The target is a response regulator from Aggregatilinea, possibly one domain of the full protein: MLKVERMATILIIEDELVLQRTLRRLLELEGHIVIAADNGIHGVKAAQEHKPDLIFCDIRMPALDGYGTLARLQQSQATASIPFVFMTAKASRTDIEQGLSLGIDNYLTKPFEASELLTIVNDKLYPG
The starting binder is a nanobody (VHH), numbered sequentially along the chain shown: QVKLEESGGGLVQAGGSLRLSCAASGSINRGYAIGWFRQAPGKEREFVADISLGNGSTYYADSVKGRFTIYRDNYKNTVYLQMNSLKPEDTAVYYCNAANLLTLEDYWGQGTQVTVSS

Structure prediction before any mutation:
Amino acid sequence: MLKVERMATILIIEDELVLQRTLRRLLELEGHIVIAADNGIHGVKAAQEHKPDLIFCDIRMPALDGYGTLARLQQSQATASIPFVFMTAKASRTDIEQGLSLGIDNYLTKPFEASELLTIVNDKLYPG
Amino acid sequence: QVKLEESGGGLVQAGGSLRLSCAASGSINRGYAIGWFRQAPGKEREFVADISLGNGSTYYADSVKGRFTIYRDNYKNTVYLQMNSLKPEDTAVYYCNAANLLTLEDYWGQGTQVTVSS
Repeated sequence: MLKVERMATILIIEDELVLQRTLRRLLELEGHIVIAADNGIHGVKAAQEHKPDLIFCDIRMPALDGYGTLARLQQSQATASIPFVFMTAKASRTDIEQGLSLGIDNYLTKPFEASELLTIVNDKLYPG
Repeated sequence: QVKLEESGGGLVQAGGSLRLSCAASGSINRGYAIGWFRQAPGKEREFVADISLGNGSTYYADSVKGRFTIYRDNYKNTVYLQMNSLKPEDTAVYYCNAANLLTLEDYWGQGTQVTVSS
């Protein structure tokens, strides 16, 4: 299967609206369906409803942060196996250690460019 | 860098229309999306609409779909927001934003006030 011909559903959980809009546009230009959520609570609901193929989630968000979001998704078999990538302005030692303890080994550090995001998308959608 | 100059705001009665303009200059190119966000007093800024300078595709927030139209001037990196059937809840400062889809950097205008009276 060629990458260009495969449509995936990607969930973006990001409370900063400019970045959220920009990522939606970028991923839609690459042929993907994008679901956006502006906080972790809405993100969990969107993941349960749409069962996306890949989730990008900001770590720092009010109320339910990225780790809380991931923890809730891991409580349900329906969403626990969805590939999950953190986005962060700065990955503290604590953030990295917490992500590793939850099995997350991919972080996308802000600021990043489109090519870095798209590399992760390709790696998660086409792991061979 | 990119500079954005908004104009066209003002006071209008409910049901009326306004057209906002955002003139972009500097290192703007077809890799950008230009659009509008708005912020009412005491509320968080929210997305309104944008347009890709590359392929002309448009995107609208649900609250404005069918009432607002975003379009560009093909010759002058200027983006317009035609706002029809205005409601008091459209009252806000409207900010133009330009985002580079490759580098993810963005730029803001200074904002223009739109006031819709009942």
Every structure and every binding outcome described here is the computed output of a structure prediction model, not a laboratory measurement.

Asp106→Leu is the first change, made to the starting design, which is the running best for now. Position 106 is in CDR3, and the change swaps a small acid for a nonpolar side chain. How does it fare?

Prediction: Asp106→Leu is predicted to be damaging, and the starting design remains the running best. Asp106 rests against the target's Val18, and Leu106 still does. What disappears is a neighbor's contact: the binder's Asn97 no longer packs against Val18. A nonpolar residue facing a valine sounds favorable, so the lost acid may have been doing something else, perhaps helping CDR3 keep its shape. The contacts only hint at this.

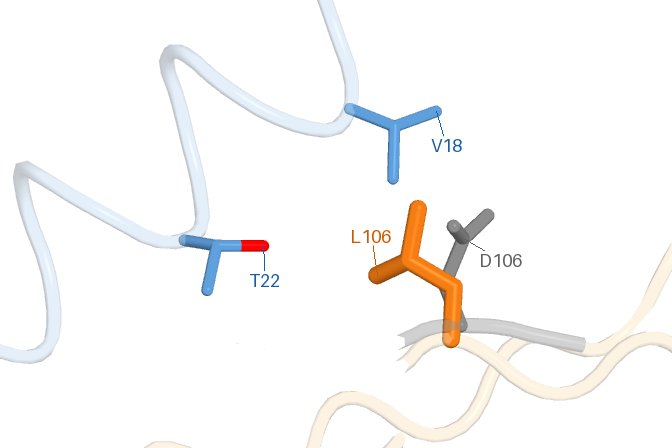
Asp106→Leu, with the old side chain in gray, the new one in orange and the target's Val18 and Thr22 in blue. These views use one predicted model apiece and draw its polar contacts as dashes; some don't hold up in repeat predictions, and the text doesn't count them.

Ser57→Phe is next, again on the starting design. Ser57 sits in CDR2, where both its backbone and its side chain hydrogen-bond to the target's Arg25. What happens when a large aromatic ring replaces this small polar residue?

Prediction: the change is predicted to be severely damaging, so the running best is unchanged. The backbone hydrogen bond to Arg25 survives, but the side-chain one is gone, and the binder's Phe47 loses its packing on the target's Arg21. Tyr59 of the binder picks up contacts with Arg25 and Glu28, which evidently do not compensate. The likeliest problem is bulk: phenylalanine is far larger than serine and may push its surroundings out of place.

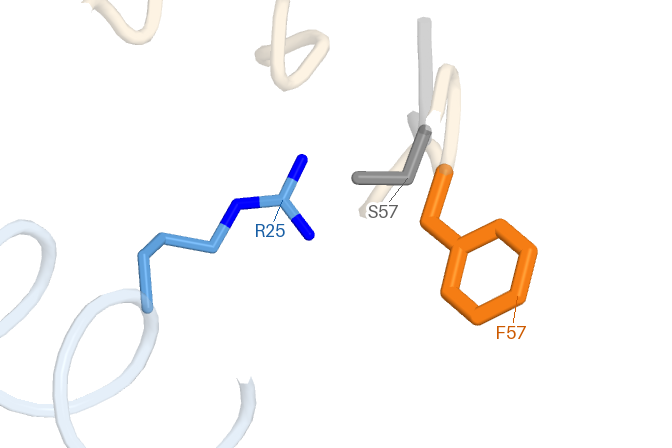
Ser57→Phe, shown beside the target's Arg25.

Now consider Leu104→Tyr, still on the starting design. Leu104 is a CDR3 residue that packs against the target's Phe112 and Glu113. Does a larger, aromatic but partly polar side chain suit this spot?

Prediction: binding is predicted to be weaker, and the starting design is kept. Tyr104 reaches the target's Leu19 and Phe112 but gives up Glu113. Elsewhere the binder's Arg45 gains Leu17 and its Tyr59 gains Glu28, while Asp50 loses a backbone hydrogen bond to Arg25 and Asn97 loses Val18. One plausible reason is that tyrosine brings a polar hydroxyl to a mostly nonpolar part of the target.

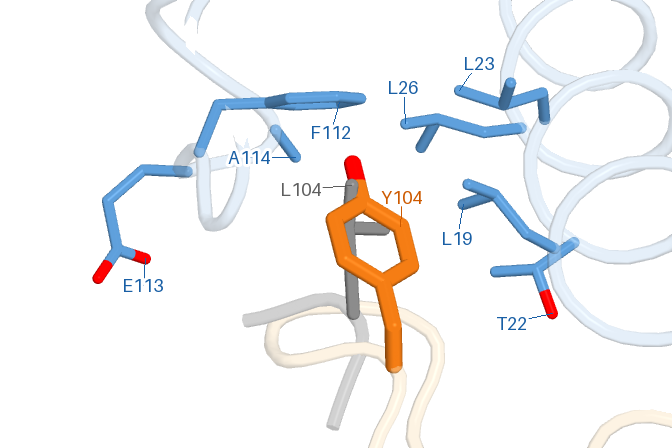
Leu104→Tyr, with the target's Leu19, Thr22, Leu23, Leu26, Phe112, Glu113 and Ala114.

Leu102→Asp also alters CDR3 of the starting design. The backbone of residue 102 pairs with the backbone of the target's Ala114 through a hydrogen bond. Does it matter which side chain that backbone carries?

Prediction: Leu102→Asp is predicted to be advantageous, and the design carrying it becomes the running best. The backbone-to-backbone hydrogen bond with Ala114 is the same before and after, and no other contact changes. The contacts therefore do not explain the gain. They show only that an acid is compatible with this backbone pairing.

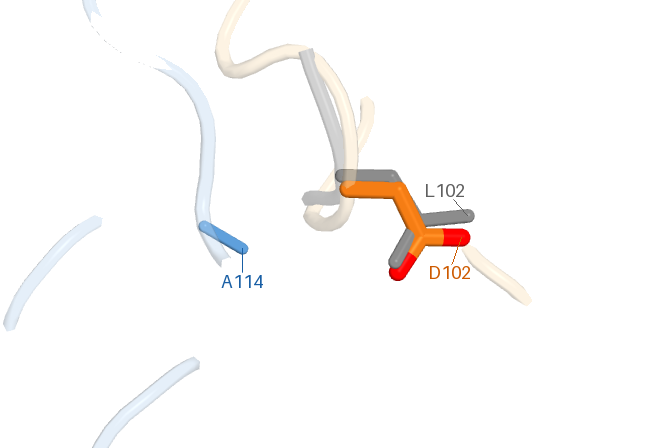
Leu102→Asp, shown with the target's Ala114.

With Asp102 in place, take Tyr59→Trp. Tyr59 belongs to CDR2 and lies against the target's Arg24. Is one large aromatic residue as good as another here?

Prediction: the change is tolerated, with predicted binding about equal, so the running best keeps Tyr59. Trp59 packs on Arg24 just as tyrosine does. Nearby, the binder's Asp50 gains packing on the target's Arg25 but loses its backbone hydrogen bond to the same residue. The similar result probably reflects what the two side chains share, a broad aromatic face that can rest against an arginine.

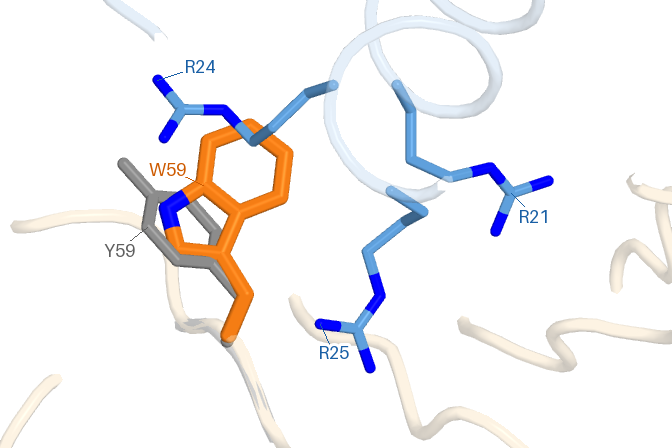
Tyr59→Trp, with the target's Arg21, Arg24 and Arg25.

Leu104→Phe returns to CDR3, on the running best with Asp102. The leucine packs on the target's Phe112 and Glu113. What does an aromatic ring without a hydroxyl do in its place?

Prediction: predicted binding is stronger, and this design is the new running best. Phe104 keeps both old contacts and adds the target's Leu19, Thr22, Leu23, Leu26 and Ala114. There are small costs: the binder's Ala99 no longer packs on Thr22, and Asp50 trades a backbone hydrogen bond to Arg25 for packing on it. The gain plausibly comes from a bigger, wholly nonpolar side chain covering more of a largely nonpolar surface.

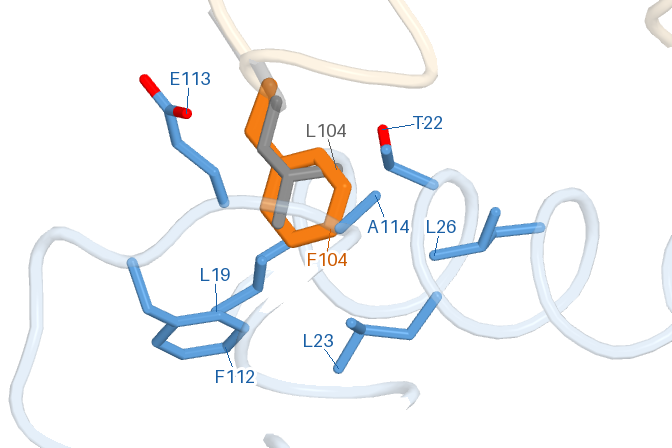
Leu104→Phe, with the target's Leu19, Thr22, Leu23, Leu26, Phe112, Glu113 and Ala114.

The running best now has Asp102 and Phe104. Asp106→Glu keeps the negative charge at CDR3 position 106 but lengthens the side chain. Is charge enough?

Prediction: no; this is predicted to be heavily damaging, and the running best stands. Glu106 still packs on the target's Val18, and no other contact is gained or lost, so the interface itself offers no explanation. Since the charge is the same, the extra length is the natural suspect. Together with the leucine result, this suggests that position 106 needs aspartate's particular combination of small size and acidity.

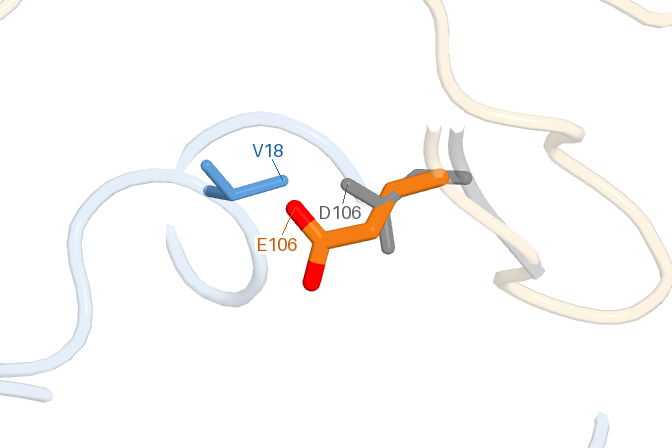
Asp106→Glu, shown beside the target's Val18.

Phe104→Tyr adds a single hydroxyl to the CDR3 ring that lies against Leu19, Thr22, Leu23, Leu26, Phe112, Glu113 and Ala114 of the target. How much can one polar group matter?

Prediction: a great deal. The change is predicted to be strongly damaging, and Phe104 stays in the running best. The model no longer settles on a trustworthy arrangement of the two proteins, so the new contacts cannot be compared with the old. The probable reason is the one suggested for tyrosine in place of leucine: a polar hydroxyl is poorly matched to nonpolar surroundings.

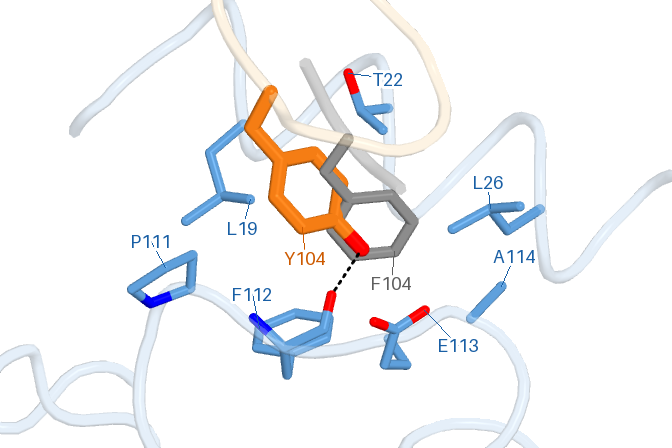
Phe104→Tyr, with the target's Leu19, Thr22, Leu26, Pro111, Phe112, Glu113 and Ala114.

Leu101→Phe enlarges another nonpolar CDR3 residue in the running best. Leu101 packs on the target's Thr22 and Arg25. Does extra aromatic surface help here too?

Prediction: the change is predicted to be very damaging, and the running best is unchanged. Phe101 touches the same two target residues, Thr22 and Arg25. The differences lie around it: the binder's Phe37 loses the target's Arg21, and its Tyr59 loses Arg24. A reasonable inference is that the larger ring crowds its neighbors without gaining any new contact of its own.

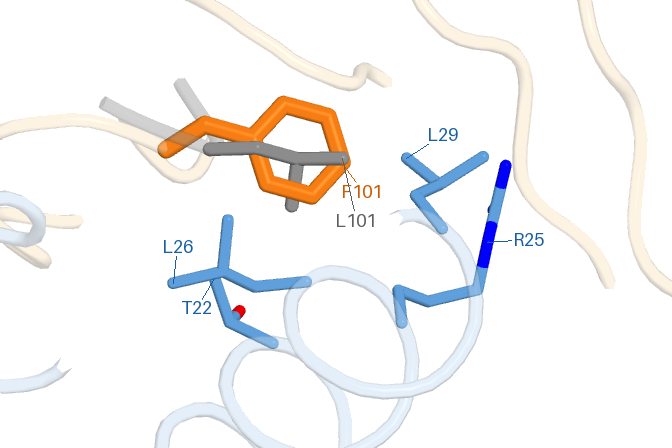
Leu101→Phe, with the target's Thr22, Arg25, Leu26 and Leu29.

Ser52→Leu moves to CDR2 of the running best. Ser52 is small and polar and makes only slight contact with the target's Arg25 and Leu29. What does a larger nonpolar side chain do?

Prediction: the change is predicted to be advantageous, and the running best now carries Leu52 along with Asp102 and Phe104. Leu52 packs properly on Arg25, and the binder's Tyr59 also comes to rest on that arginine, while Leu101 lets go of it. Leucine probably helps by covering the carbon-rich part of the arginine side chain, which serine is too short to do well.

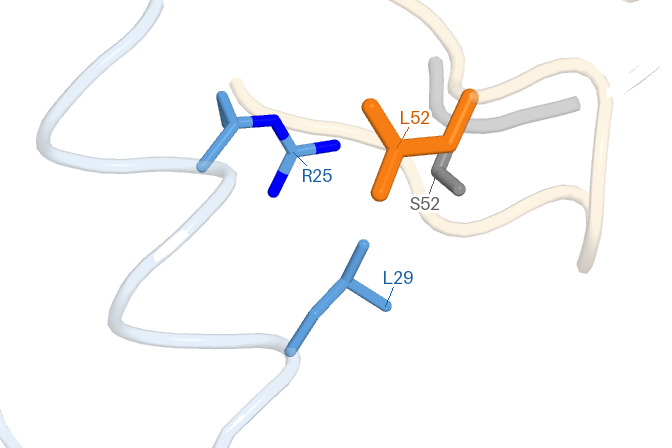
Ser52→Leu, with the target's Arg25 and Leu29.

Phe104→Gln tests CDR3 position 104 once more, this time with a polar, uncharged side chain that has no ring. Can it hold the place of phenylalanine?

Prediction: predicted binding is weaker, so Phe104 is retained. Gln104 packs only on the target's Leu19 and Phe112, giving up Thr22, Leu23, Leu26, Glu113 and Ala114. The likely cause is that a polar amide covers this mostly nonpolar region less well than an aromatic ring does.

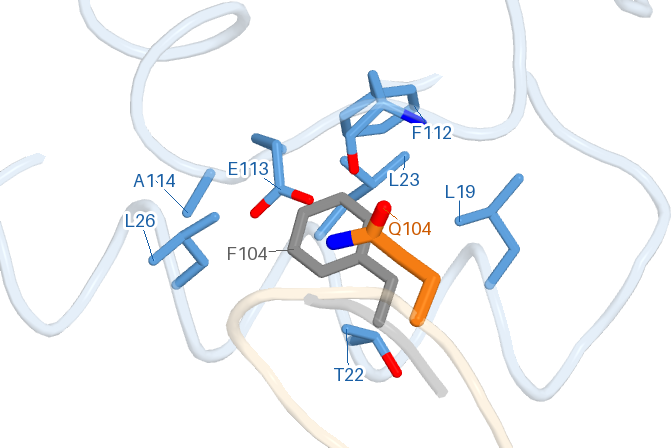
Phe104→Gln, with the target's Leu19, Thr22, Leu23, Leu26, Phe112, Glu113 and Ala114.

Asp50→Ile replaces an acid in CDR2 of the running best. Asp50 forms salt bridges with the target's Arg21 and Arg25 and packs on both. Can nonpolar contact stand in for charge?

Prediction: the change is predicted to be severely damaging, and Asp50 stays. The model finds no dependable placement for this variant, so there is no new set of contacts to read. The simplest inference is electrostatic: isoleucine has no charge with which to answer two positively charged arginines.

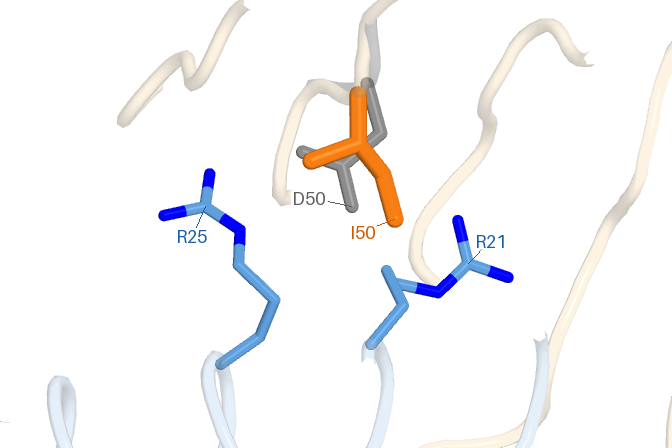
Asp50→Ile laid onto the earlier design's pose, with the target's Arg21 and Arg25.

Asp102→Leu restores the starting residue at CDR3 position 102, now in a binder that also has Leu52 and Phe104. Does the preference for aspartate persist?

Prediction: the swap is tolerated, with no clear difference in predicted binding, and the running best keeps Asp102. The backbone hydrogen bond to the backbone of the target's Ala114 is again present either way. The advantage of aspartate seen earlier may thus depend on the rest of the binder, though the contacts do not show how.

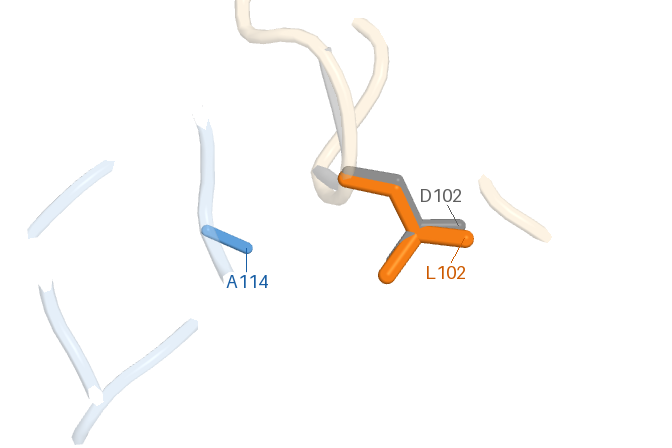
Asp102→Leu, shown with the target's Ala114.

Asp50→Gln goes back to CDR2 position 50. Glutamine is polar and can hydrogen-bond, but it is neutral. Is polarity sufficient opposite Arg21 and Arg25?

Prediction: it is not; the change is predicted to be strongly damaging, and the running best holds. As with isoleucine, the model yields no reliable pose. A polar and a nonpolar replacement both fail, and what they share is the missing negative charge, which is the likeliest reason.

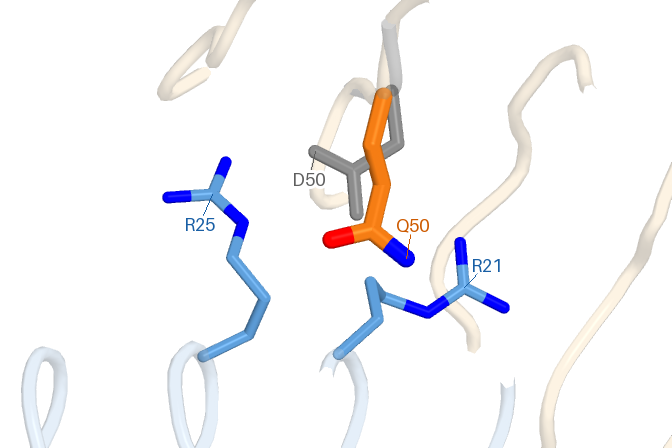
Asp50→Gln laid onto the earlier design's pose, with the target's Arg21 and Arg25.

Leu52→Met exchanges one nonpolar CDR2 side chain for another that is longer and more flexible. Leu52 packs on the target's Arg25. Are the two interchangeable?

Prediction: predicted binding is weaker, and Leu52 remains in the running best. Met52 still packs on Arg25, and the binder's Leu101 regains that residue, but Tyr59 loses it. Nonpolar character alone is evidently not the whole story. Leucine's more compact shape may suit the site better, though the contacts show only a modest rearrangement.

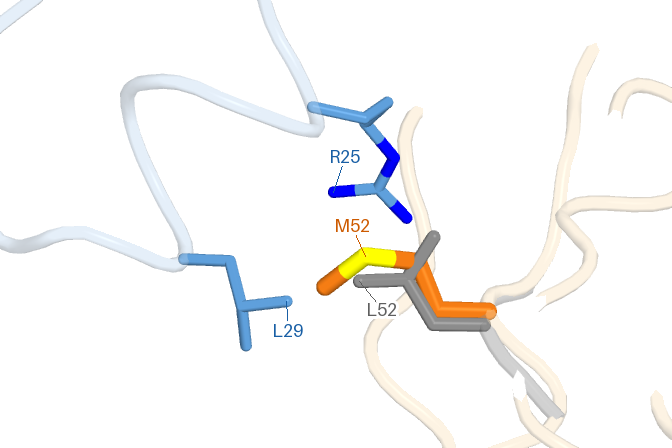
Leu52→Met, with the target's Arg25 and Leu29.

Tyr59→Trp comes up again, now beside Leu52. In the running best, Tyr59 packs on the target's Arg24 and Arg25 and hydrogen-bonds to Arg24. Does the new setting alter the answer?

Prediction: the change is tolerated once more, with about the same predicted binding, and Tyr59 is kept. Trp59 packs on both arginines but lacks the hydrogen bond to Arg24. Its broad aromatic surface probably makes up for that loss.

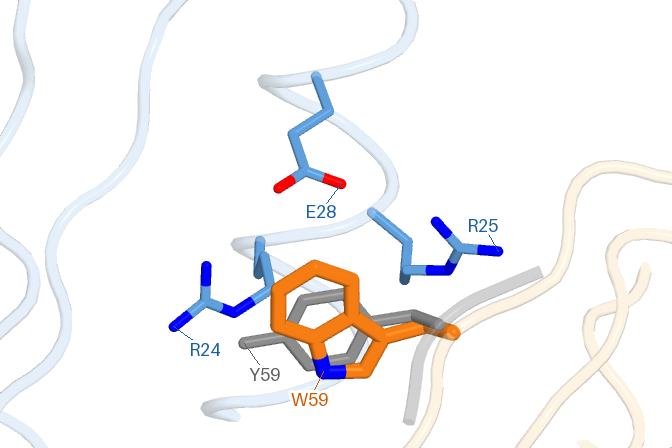
Tyr59→Trp, with the target's Arg24, Arg25 and Glu28.

Ala33→Trp puts the largest natural side chain into CDR1 of the running best, where a small alanine makes only light contact with the target's Arg21. Is there room to fill?

Prediction: the change is predicted to be severely damaging, and Ala33 stays. Trp33 does pack on the target's Arg25, and the binder's Leu101 gains Leu26. In exchange, Asp50 loses its packing on Arg25, and Tyr59 loses both its packing on Arg24 and its hydrogen bond to it. The tryptophan is probably too bulky and displaces neighbors that were already well used.

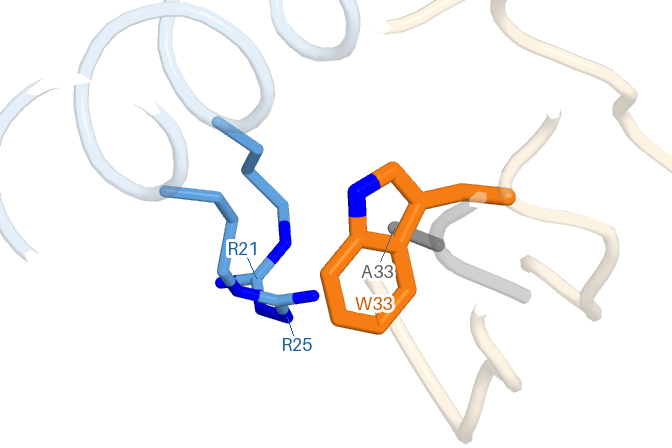
Ala33→Trp, with the target's Arg21 and Arg25.

Ser57→Asn revisits CDR2 position 57 with a modestly larger polar residue. In the running best, the backbone and side chain of Ser57 both hydrogen-bond to the target's Arg25. What follows from the swap?

Prediction: it is tolerated, with predicted binding about the same, and the running best keeps Ser57. Asn57 makes no lasting contact with the target, so both hydrogen bonds are lost at little apparent cost. This supports reading the phenylalanine failure at this position as a matter of bulk more than of a missing hydrogen bond.

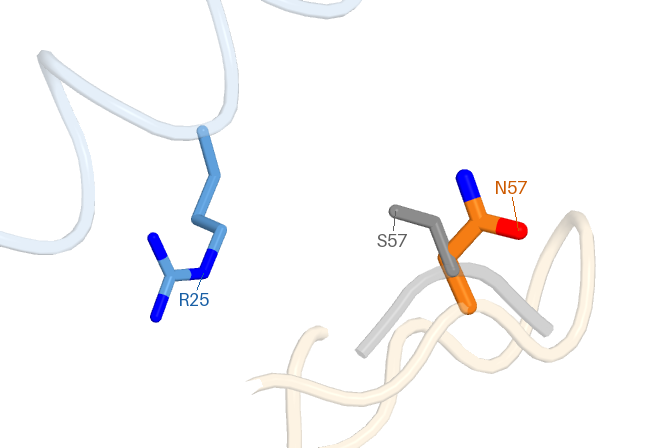
Ser57→Asn, shown beside the target's Arg25.

The overall best is therefore the design with Ser52→Leu + Leu102→Asp + Leu104→Phe, and its predicted binding is far stronger than that of the starting design: QVKLEESGGGLVQAGGSLRLSCAASGSINRGYAIGWFRQAPGKEREFVADILLGNGSTYYADSVKGRFTIYRDNYKNTVYLQMNSLKPEDTAVYYCNAANLDTFEDYWGQGTQVTVSS

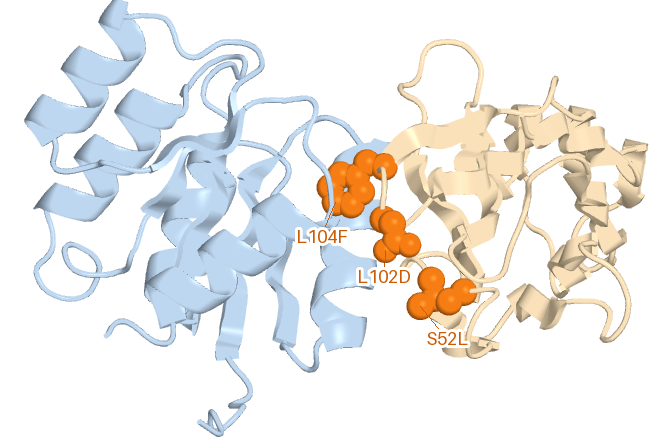
The whole final complex, with the target in pale blue, the binder in pale orange and the side chains that differ from the start as orange spheres.

What do the predictions favor in a binder for this target? At position 50, they favor an acid facing the target's Arg21 and Arg25; neither neutral replacement is acceptable. At position 104, they favor a large, fully nonpolar ring against the surface formed by Leu19, Thr22, Leu23, Leu26, Phe112, Glu113 and Ala114. Leucine is a weaker second choice there, and tyrosine and glutamine are best avoided.

Around Arg24 and Arg25, the predictions favor leucine at position 52, ahead of serine or methionine, and a broad aromatic at position 59, where tyrosine and tryptophan are about equal. Position 57 accepts serine or asparagine but not phenylalanine. Bulk is also unwelcome at positions 33 and 101, where alanine and leucine are preferred to the larger aromatics tried.

Position 106 calls for aspartate, since both leucine and glutamate are predicted to do harm, for reasons the contacts leave largely open. Position 102 mainly offers its backbone to Ala114; aspartate helps in one setting and merely equals leucine in another, so that preference deserves caution. The broader lesson is to match charge with charge and nonpolar with nonpolar, and to add size only where it brings new contact without disturbing its neighbors.